# Fitting a nanobody to the N-terminal strand of an acetyltransferase

A phenylalanine sits in a loop at the very start of the target chain, its aromatic ring surrounded by side chains of the starting nanobody. The target is an acetyltransferase (GNAT) domain-containing protein from Chryseolinea. All structures here are predictions, and every binding outcome is computed from them rather than measured.

Target sequence: MFFTIHHRNPTLAEYQTLRQRVSWPAFDDALAGAGLSKSLFSVVIQNEHGHTVGMGRIVGDDALYFNIHDVIVVPECQRQGVGKMIVKELLAYADKKGGTNSQIGLSSSKGREAFYRAFGFTERPNDRMGAGMVLVKK

Starting nanobody: QVQLQESGGGLVQAGGSLRLSCAGSGRTADIFQMAWFRQAPGKEREFVSSIFWSNGASVYRDSVKGRFTIARDNAANAVYLQMNSLKPEDTAVYYCAASLRSDGLIYWGQGTQVTVSS

The two are predicted to dock like this:
Amino acid sequence: MFFTIHHRNPTLAEYQTLRQRVSWPAFDDALAGAGLSKSLFSVVIQNEHGHTVGMGRIVGDDALYFNIHDVIVVPECQRQGVGKMIVKELLAYADKKGGTNSQIGLSSSKGREAFYRAFGFTERPNDRMGAGMVLVKK
Amino acid sequence: QVQLQESGGGLVQAGGSLRLSCAGSGRTADIFQMAWFRQAPGKEREFVSSIFWSNGASVYRDSVKGRFTIARDNAANAVYLQMNSLKPEDTAVYYCAASLRSDGLIYWGQGTQVTVSS
Repeated sequence: MFFTIHHRNPTLAEYQTLRQRVSWPAFDDALAGAGLSKSLFSVVIQNEHGHTVGMGRIVGDDALYFNIHDVIVVPECQRQGVGKMIVKELLAYADKKGGTNSQIGLSSSKGREAFYRAFGFTERPNDRMGAGMVLVKK
Repeated sequence: QVQLQESGGGLVQAGGSLRLSCAGSGRTADIFQMAWFRQAPGKEREFVSSIFWSNGASVYRDSVKGRFTIARDNAANAVYLQMNSLKPEDTAVYYCAASLRSDGLIYWGQGTQVTVSS
């Protein structure tokens, strides 16, 4: 396959379609649109036919804390380096904007921990840090 | 902007070999991926092979795997396609393509004709 890299937010339709393709829960359209508009930086990956096959985005304060979300690659494009390319572009943005002691975080999908470790991410919990915590609003 | 120039096409008998070349100029420092596509008469343009610019990882269309080899020369900003064991169904115009980091565009060469006779 041959890919193009776009530095832009996905459209709402692209975002909802990508989540569906990886069987992630849907967000309400208004909520998803509002969330996407708050992205600091996003990457969209298209194939040679112009179909969107991947994305990733960063949220945060653009200085101290950067959080990677929505790293998605459609199943047929997985294991071809697209996910690595997405994360590299996101880290390049954060490296440019952040400084000493800035933090770049994410929550890995189960089973993807080794993929993120290759970029230098540290798993929690460990000897020095407690588990990550999440509260899902109901 | 990247400009691409293909060369090395021609007429060859089935079972023969050809080597295609594509030289890039312009914003070549931003190249992310280069590729070969082909278009036979009356058919849609189809992917043949690609190579990631930074690490040389290569991908092939199943029908050419084992017969075609893509290679890069980063210093020359060039990509090559070695085509062995050519078949009449490989007859097409072969296009070089490049994608850059960030601009979302595909840059195309003008194409070079490959004709494989029986």

Numbering is sequential along each chain and follows no antibody scheme. The target's phenylalanine is F2, and it leads into a strand running from F3 to H7. Nearby lie E48, in a loop, and a helix bearing V82, M85 and E89. Each trial modifies the best design so far and is compared with it, and replacements carry forward only where stated.

## Trial 1: Positions 101 and 102

Replacing R to L at position 101 and S to G at position 102, both in CDR3, is predicted to stabilize the complex. The binder gives up a salt bridge to target E89, and L101 only grazes the surface. However, where S102 rested against target H7, G102 forms backbone hydrogen bonds with target I5 and H7. Binder F52 also gains contact with target M85.

Glycine's flexibility may let the loop pair with the strand, although this trial cannot separate the replacements. Both carry forward.

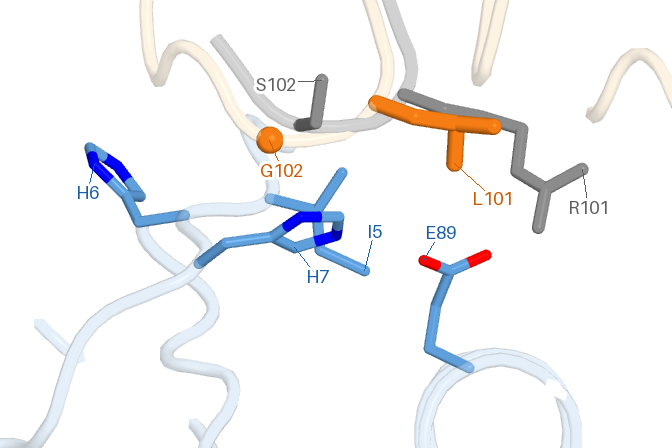
R to L at position 101 and S to G at position 102, with old side chains gray, new ones orange, and target I5, H6, H7 and E89 blue. The close-ups each come from a single predicted structure, whose polar contacts are dashed; the text goes by what most predictions agree on, which may be fewer bonds.

## Trial 2: Position 101

L to F at position 101 is predicted to destabilize the complex. The ring lies against target I5 and E89, which leucine only brushed. Closer contact is not necessarily better, and the contacts do not explain this loss.

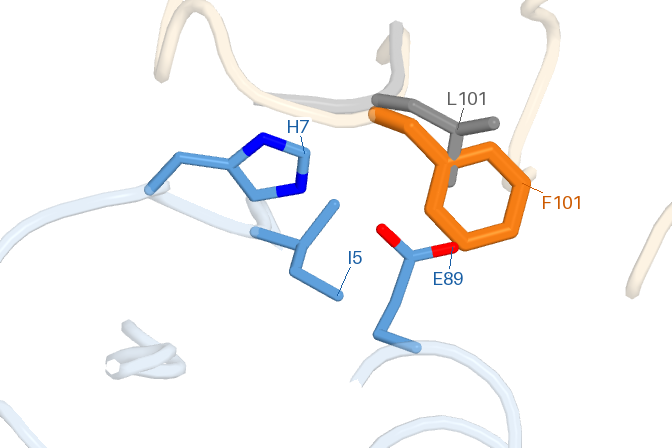
L to F at position 101, beside target I5, H7 and E89.

## Trial 3: Positions 32 and 99

With F to N at position 32 and S to E at position 99, the predicted destabilization is large. The variant cannot be placed reliably, so its contacts are unknown. Previously, F32 in CDR1 covered target F3, I5 and M85, while S99 in CDR3 hydrogen-bonded to the backbone of target F3. Asparagine probably suits that hydrophobic patch poorly, and glutamate may be too long for serine's place.

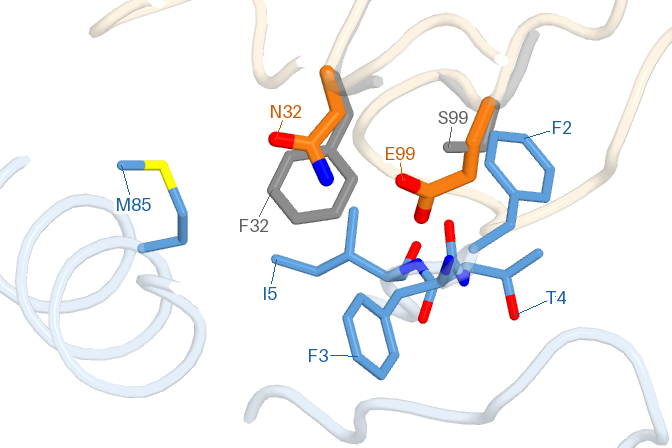
F to N at position 32 and S to E at position 99, overlaid on the earlier pose with target F2, F3, T4, I5 and M85.

## Trial 4: Positions 35 and 104

A to R at position 35 and G to A at position 104 are together predicted to destabilize the complex greatly. No dependable binding arrangement emerges. Binder A35 had adjoined target F2, and G104 had skimmed target T4, I5 and H6. Either site may lack room for a larger residue.

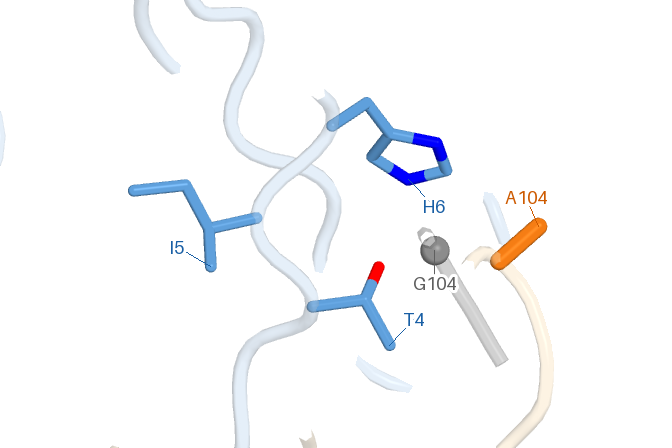
G to A at position 104, overlaid on the earlier pose with target T4, I5 and H6.

## Trial 5: Positions 32 and 59

Combining F to I at position 32 with V to S at position 59 lowers the predicted stability of the complex. Isoleucine still reaches target I5 but loses F3 and M85, and binder A97 loses target F2. In return, S59 in CDR2 hydrogen-bonds to the backbone of target M1, and binder L101 meets target E89. These gains may be too small to offset the missing ring.

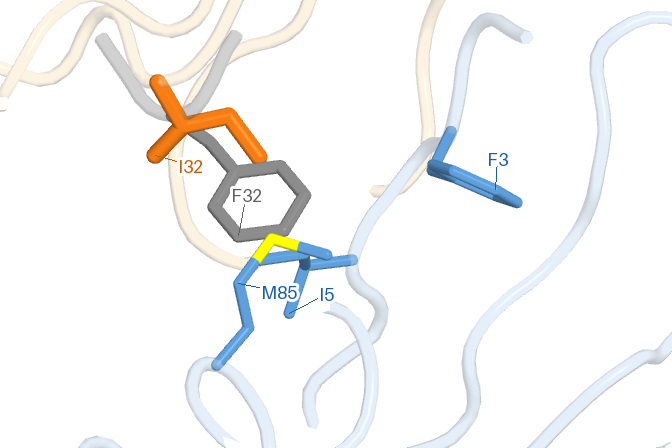
F to I at position 32, beside target F3, I5 and M85.

## Trial 6: Positions 33 and 102

Q to G at position 33, with G to N at position 102, is predicted to destabilize the complex severely. Binder Q33 had hydrogen-bonded to the backbone of target M1 and F3 while leaning on F2, whereas glycine retains only a faint touch on F2. Binder N102 contacts target H7 but loses the backbone pairing. Both ends of the strand thus lose hydrogen bonds, which may explain the size of the effect.

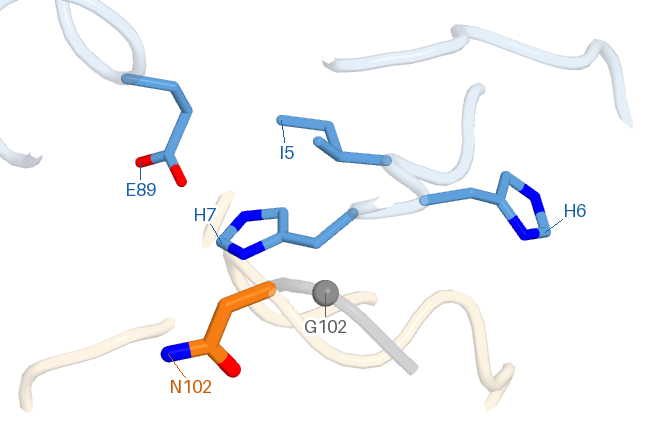
G to N at position 102, near target I5, H6, H7 and E89.

## Trial 7: Position 102

G to S at position 102 restores the starting residue and is predicted to destabilize the complex. The backbone hydrogen bonds to target I5 and H7 fade to glancing contacts, although binder F52 gains target Q80. This single replacement isolates the value of glycine, which probably adopts a backbone shape less accessible to serine.

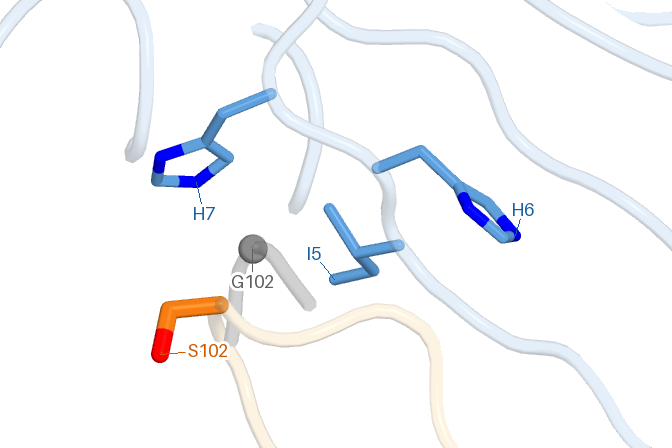
G to S at position 102, beside target I5, H6 and H7.

## Trial 8: Position 105

For L to G at position 105, the prediction is a less stable complex. Either residue makes only marginal contact with target T4, but binder G102 now loses its hydrogen bond to target H7. Leucine may therefore help indirectly, by supporting the shape of CDR3.

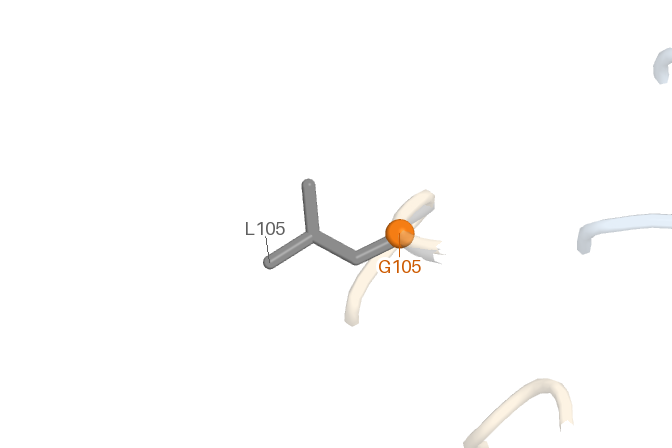
L to G at position 105, with no target residue close enough to draw.

## Trial 9: Positions 50 and 99

S to A at position 50 and S to R at position 99 are predicted to destabilize the complex sharply, leaving the binder's placement uncertain. The serines had hydrogen-bonded to the target backbone, S50 in CDR2 at M1 and S99 at F3. Alanine lacks the hydroxyl, and arginine may crowd the strand. Either could be responsible.

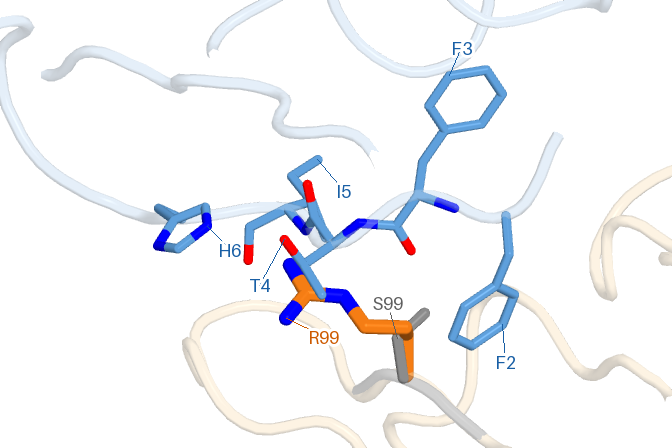
S to R at position 99, overlaid on the earlier pose with target F2 through H6.

## Trial 10: Position 100

L to F at position 100 is predicted to stabilize the complex, and it carries forward. Like leucine, this CDR3 phenylalanine scarcely reaches target I5, but neighboring L101 now settles against target E89. The ring may adjust the loop's conformation, since its own contacts do not explain the gain.

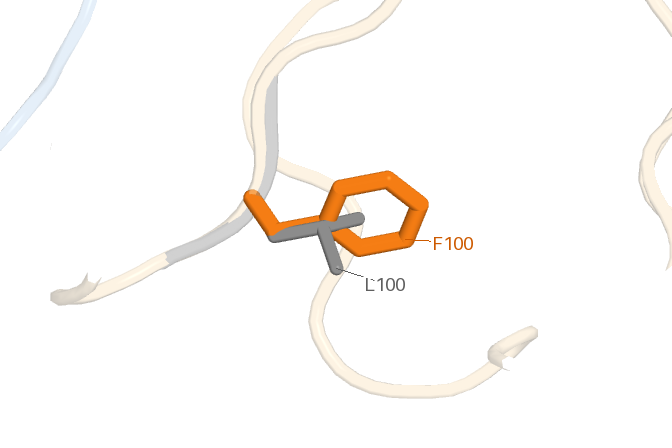
L to F at position 100, with no target residue near enough to show.

## Trial 11: Positions 101 and 104

Pairing L to F at position 101 with G to Q at position 104 brings a large predicted destabilization. Binder F101 keeps contact with target E89 and adds I5, while Q104 presses against target H6. Meanwhile, binder G102 loses its hydrogen bond to target H7, suggesting that the added bulk disturbs the backbone pairing.

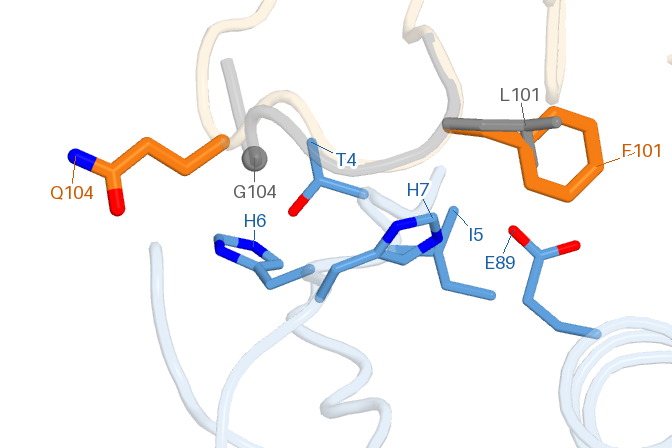
L to F at position 101 and G to Q at position 104, with target T4 through H7 and E89.

## Trial 12: Positions 102 and 106

G to A at position 102 and I to L at position 106 are predicted to destabilize the complex strongly. Binder L106 retains isoleucine's contacts with target F2, T4 and E48. Binder A102 touches target H7 but loses the backbone hydrogen bonds, and L101 slips from target E89. These changes point toward alanine, although a cost from leucine cannot be excluded.

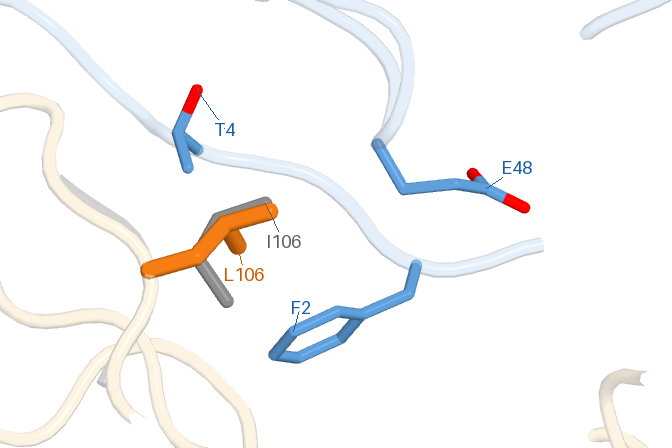
I to L at position 106, beside target F2, T4 and E48.

## Trial 13: Positions 102 and 104

After G to E at position 102 and G to T at position 104, the complex is predicted to be far less stable. The new side chains meet target H7 and H6, respectively, but the backbone pairing disappears, as does binder L101's contact with target E89. Side chains here seem to keep the backbones from aligning.

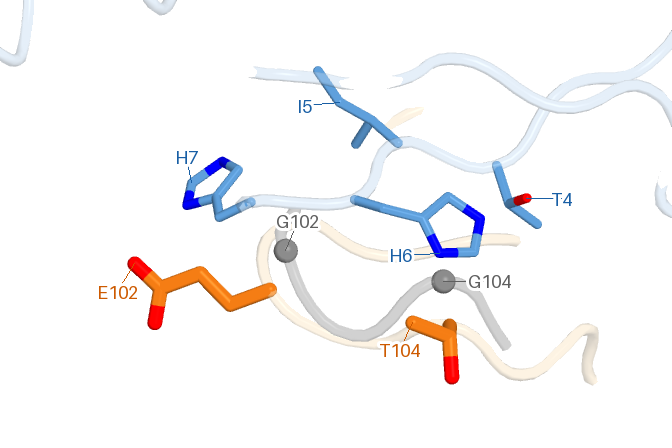
G to E at position 102 and G to T at position 104, along target T4 through H7.

## Trial 14: Positions 32 and 35

F to Y at position 32, together with A to V at position 35, is predicted to destabilize the complex greatly. The variant has no trustworthy placement. Tyrosine may push a hydroxyl into the hydrophobic patch of target F3, I5 and M85, or valine may crowd target F2. Even modest additions can be costly at closely fitted sites.

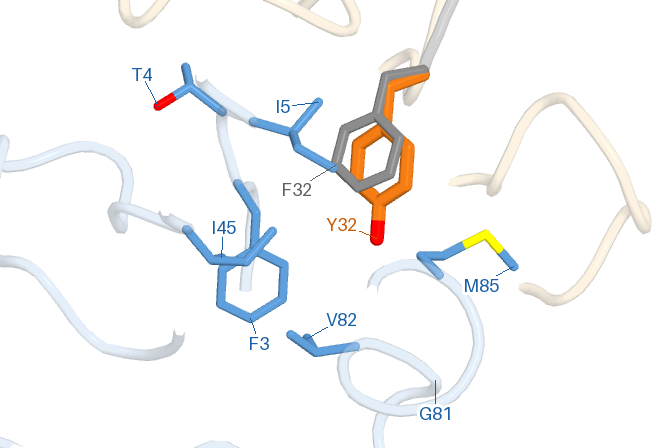
F to Y at position 32, overlaid on the earlier pose near target F3, I5, I45, V82 and M85.

## Trial 15: Positions 52 and 104

F to P at position 52 and G to F at position 104 cause a steep fall in predicted stability, with the binding geometry unresolved. In CDR2, F52 had spanned target F3, G81, V82 and M85. Proline removes that aromatic surface and constrains the backbone, while a ring at binder position 104 may collide with the target strand.

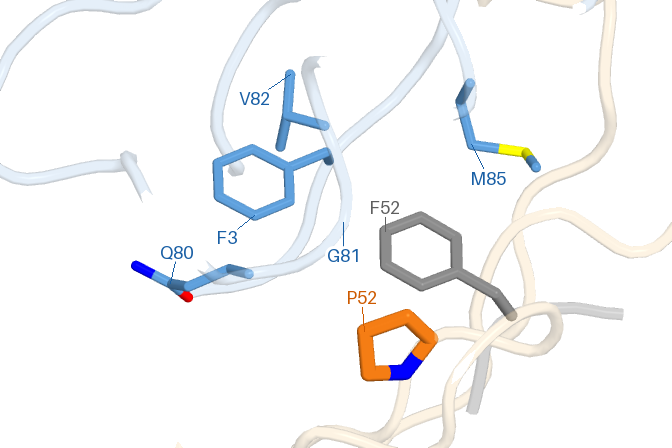
F to P at position 52, near target F3, Q80, G81, V82 and M85.

## Trial 16: Positions 98 and 102

A to Q at position 98 with G to N at position 102 is predicted to destabilize the complex. Binder position 98 remains at the fringe of target F2. Binder N102 keeps the backbone hydrogen bond to target I5 but merely rests against H7. Incomplete pairing is a plausible cause, though glutamine may contribute.

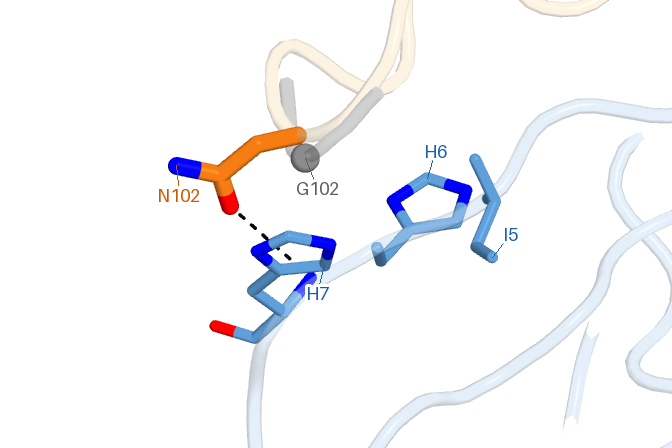
G to N at position 102, beside target I5, H6 and H7.

## Trial 17: Position 32

On its own, F to V at position 32 is predicted to destabilize the complex severely. Valine reaches target I5 but neither F3 nor M85. Binder F52 also loses target G81, and binder A97 loses target F2. The ring appears both to bridge strand and helix and to help seat the rest of the interface.

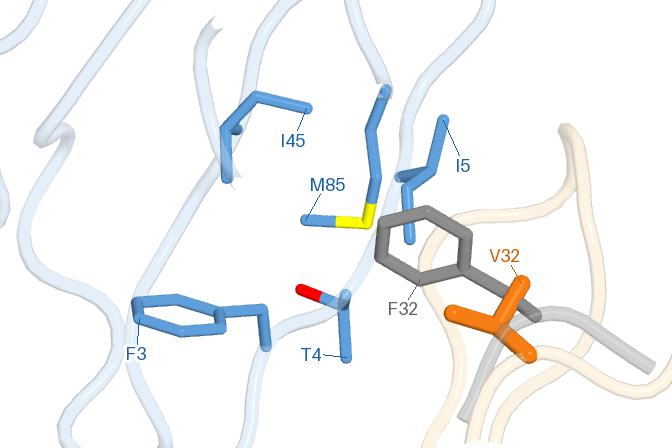
F to V at position 32, with target F3, T4, I5, I45 and M85.

## What the target favors

The best design overall comes from trial 10. It carries L to F at position 100, R to L at position 101 and S to G at position 102, and its confidently modelled complex is predicted to be far more stable than the starting one.

Final nanobody: QVQLQESGGGLVQAGGSLRLSCAGSGRTADIFQMAWFRQAPGKEREFVSSIFWSNGASVYRDSVKGRFTIARDNAANAVYLQMNSLKPEDTAVYYCAASFLGDGLIYWGQGTQVTVSS

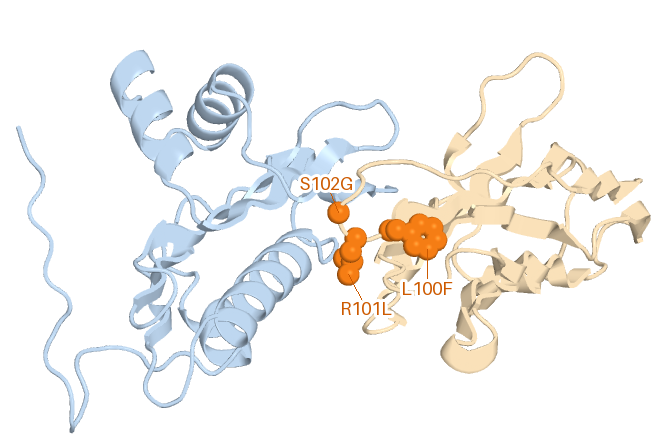
The final complex, with the target pale blue, the binder pale orange and side chains that differ from the start as orange spheres.

The predictions favor a binder that encloses target F2, here using A35, F37, F47, A97 and I106, while the polar side chains of Q33, S50 and S99 hydrogen-bond to the adjacent target backbone. Binder F32 and F52 cover the hydrophobic surface between strand and helix, with the evidence for phenylalanine clearest at position 32. In CDR3, the predictions favor glycine at 102 for backbone pairing with target I5 and H7, leucine over phenylalanine at 101, and F100 and L105 as likely supports for the loop.

The clearest things to avoid are a smaller side chain at binder position 32 and a side chain at 102. Enlarging positions 35, 99 or 104, or removing the hydrogen-bonding groups at 33 and 50, is also disfavored, although those changes appear only in paired replacements. In these models, the target rewards a close fit to its backbone more than added side-chain bulk.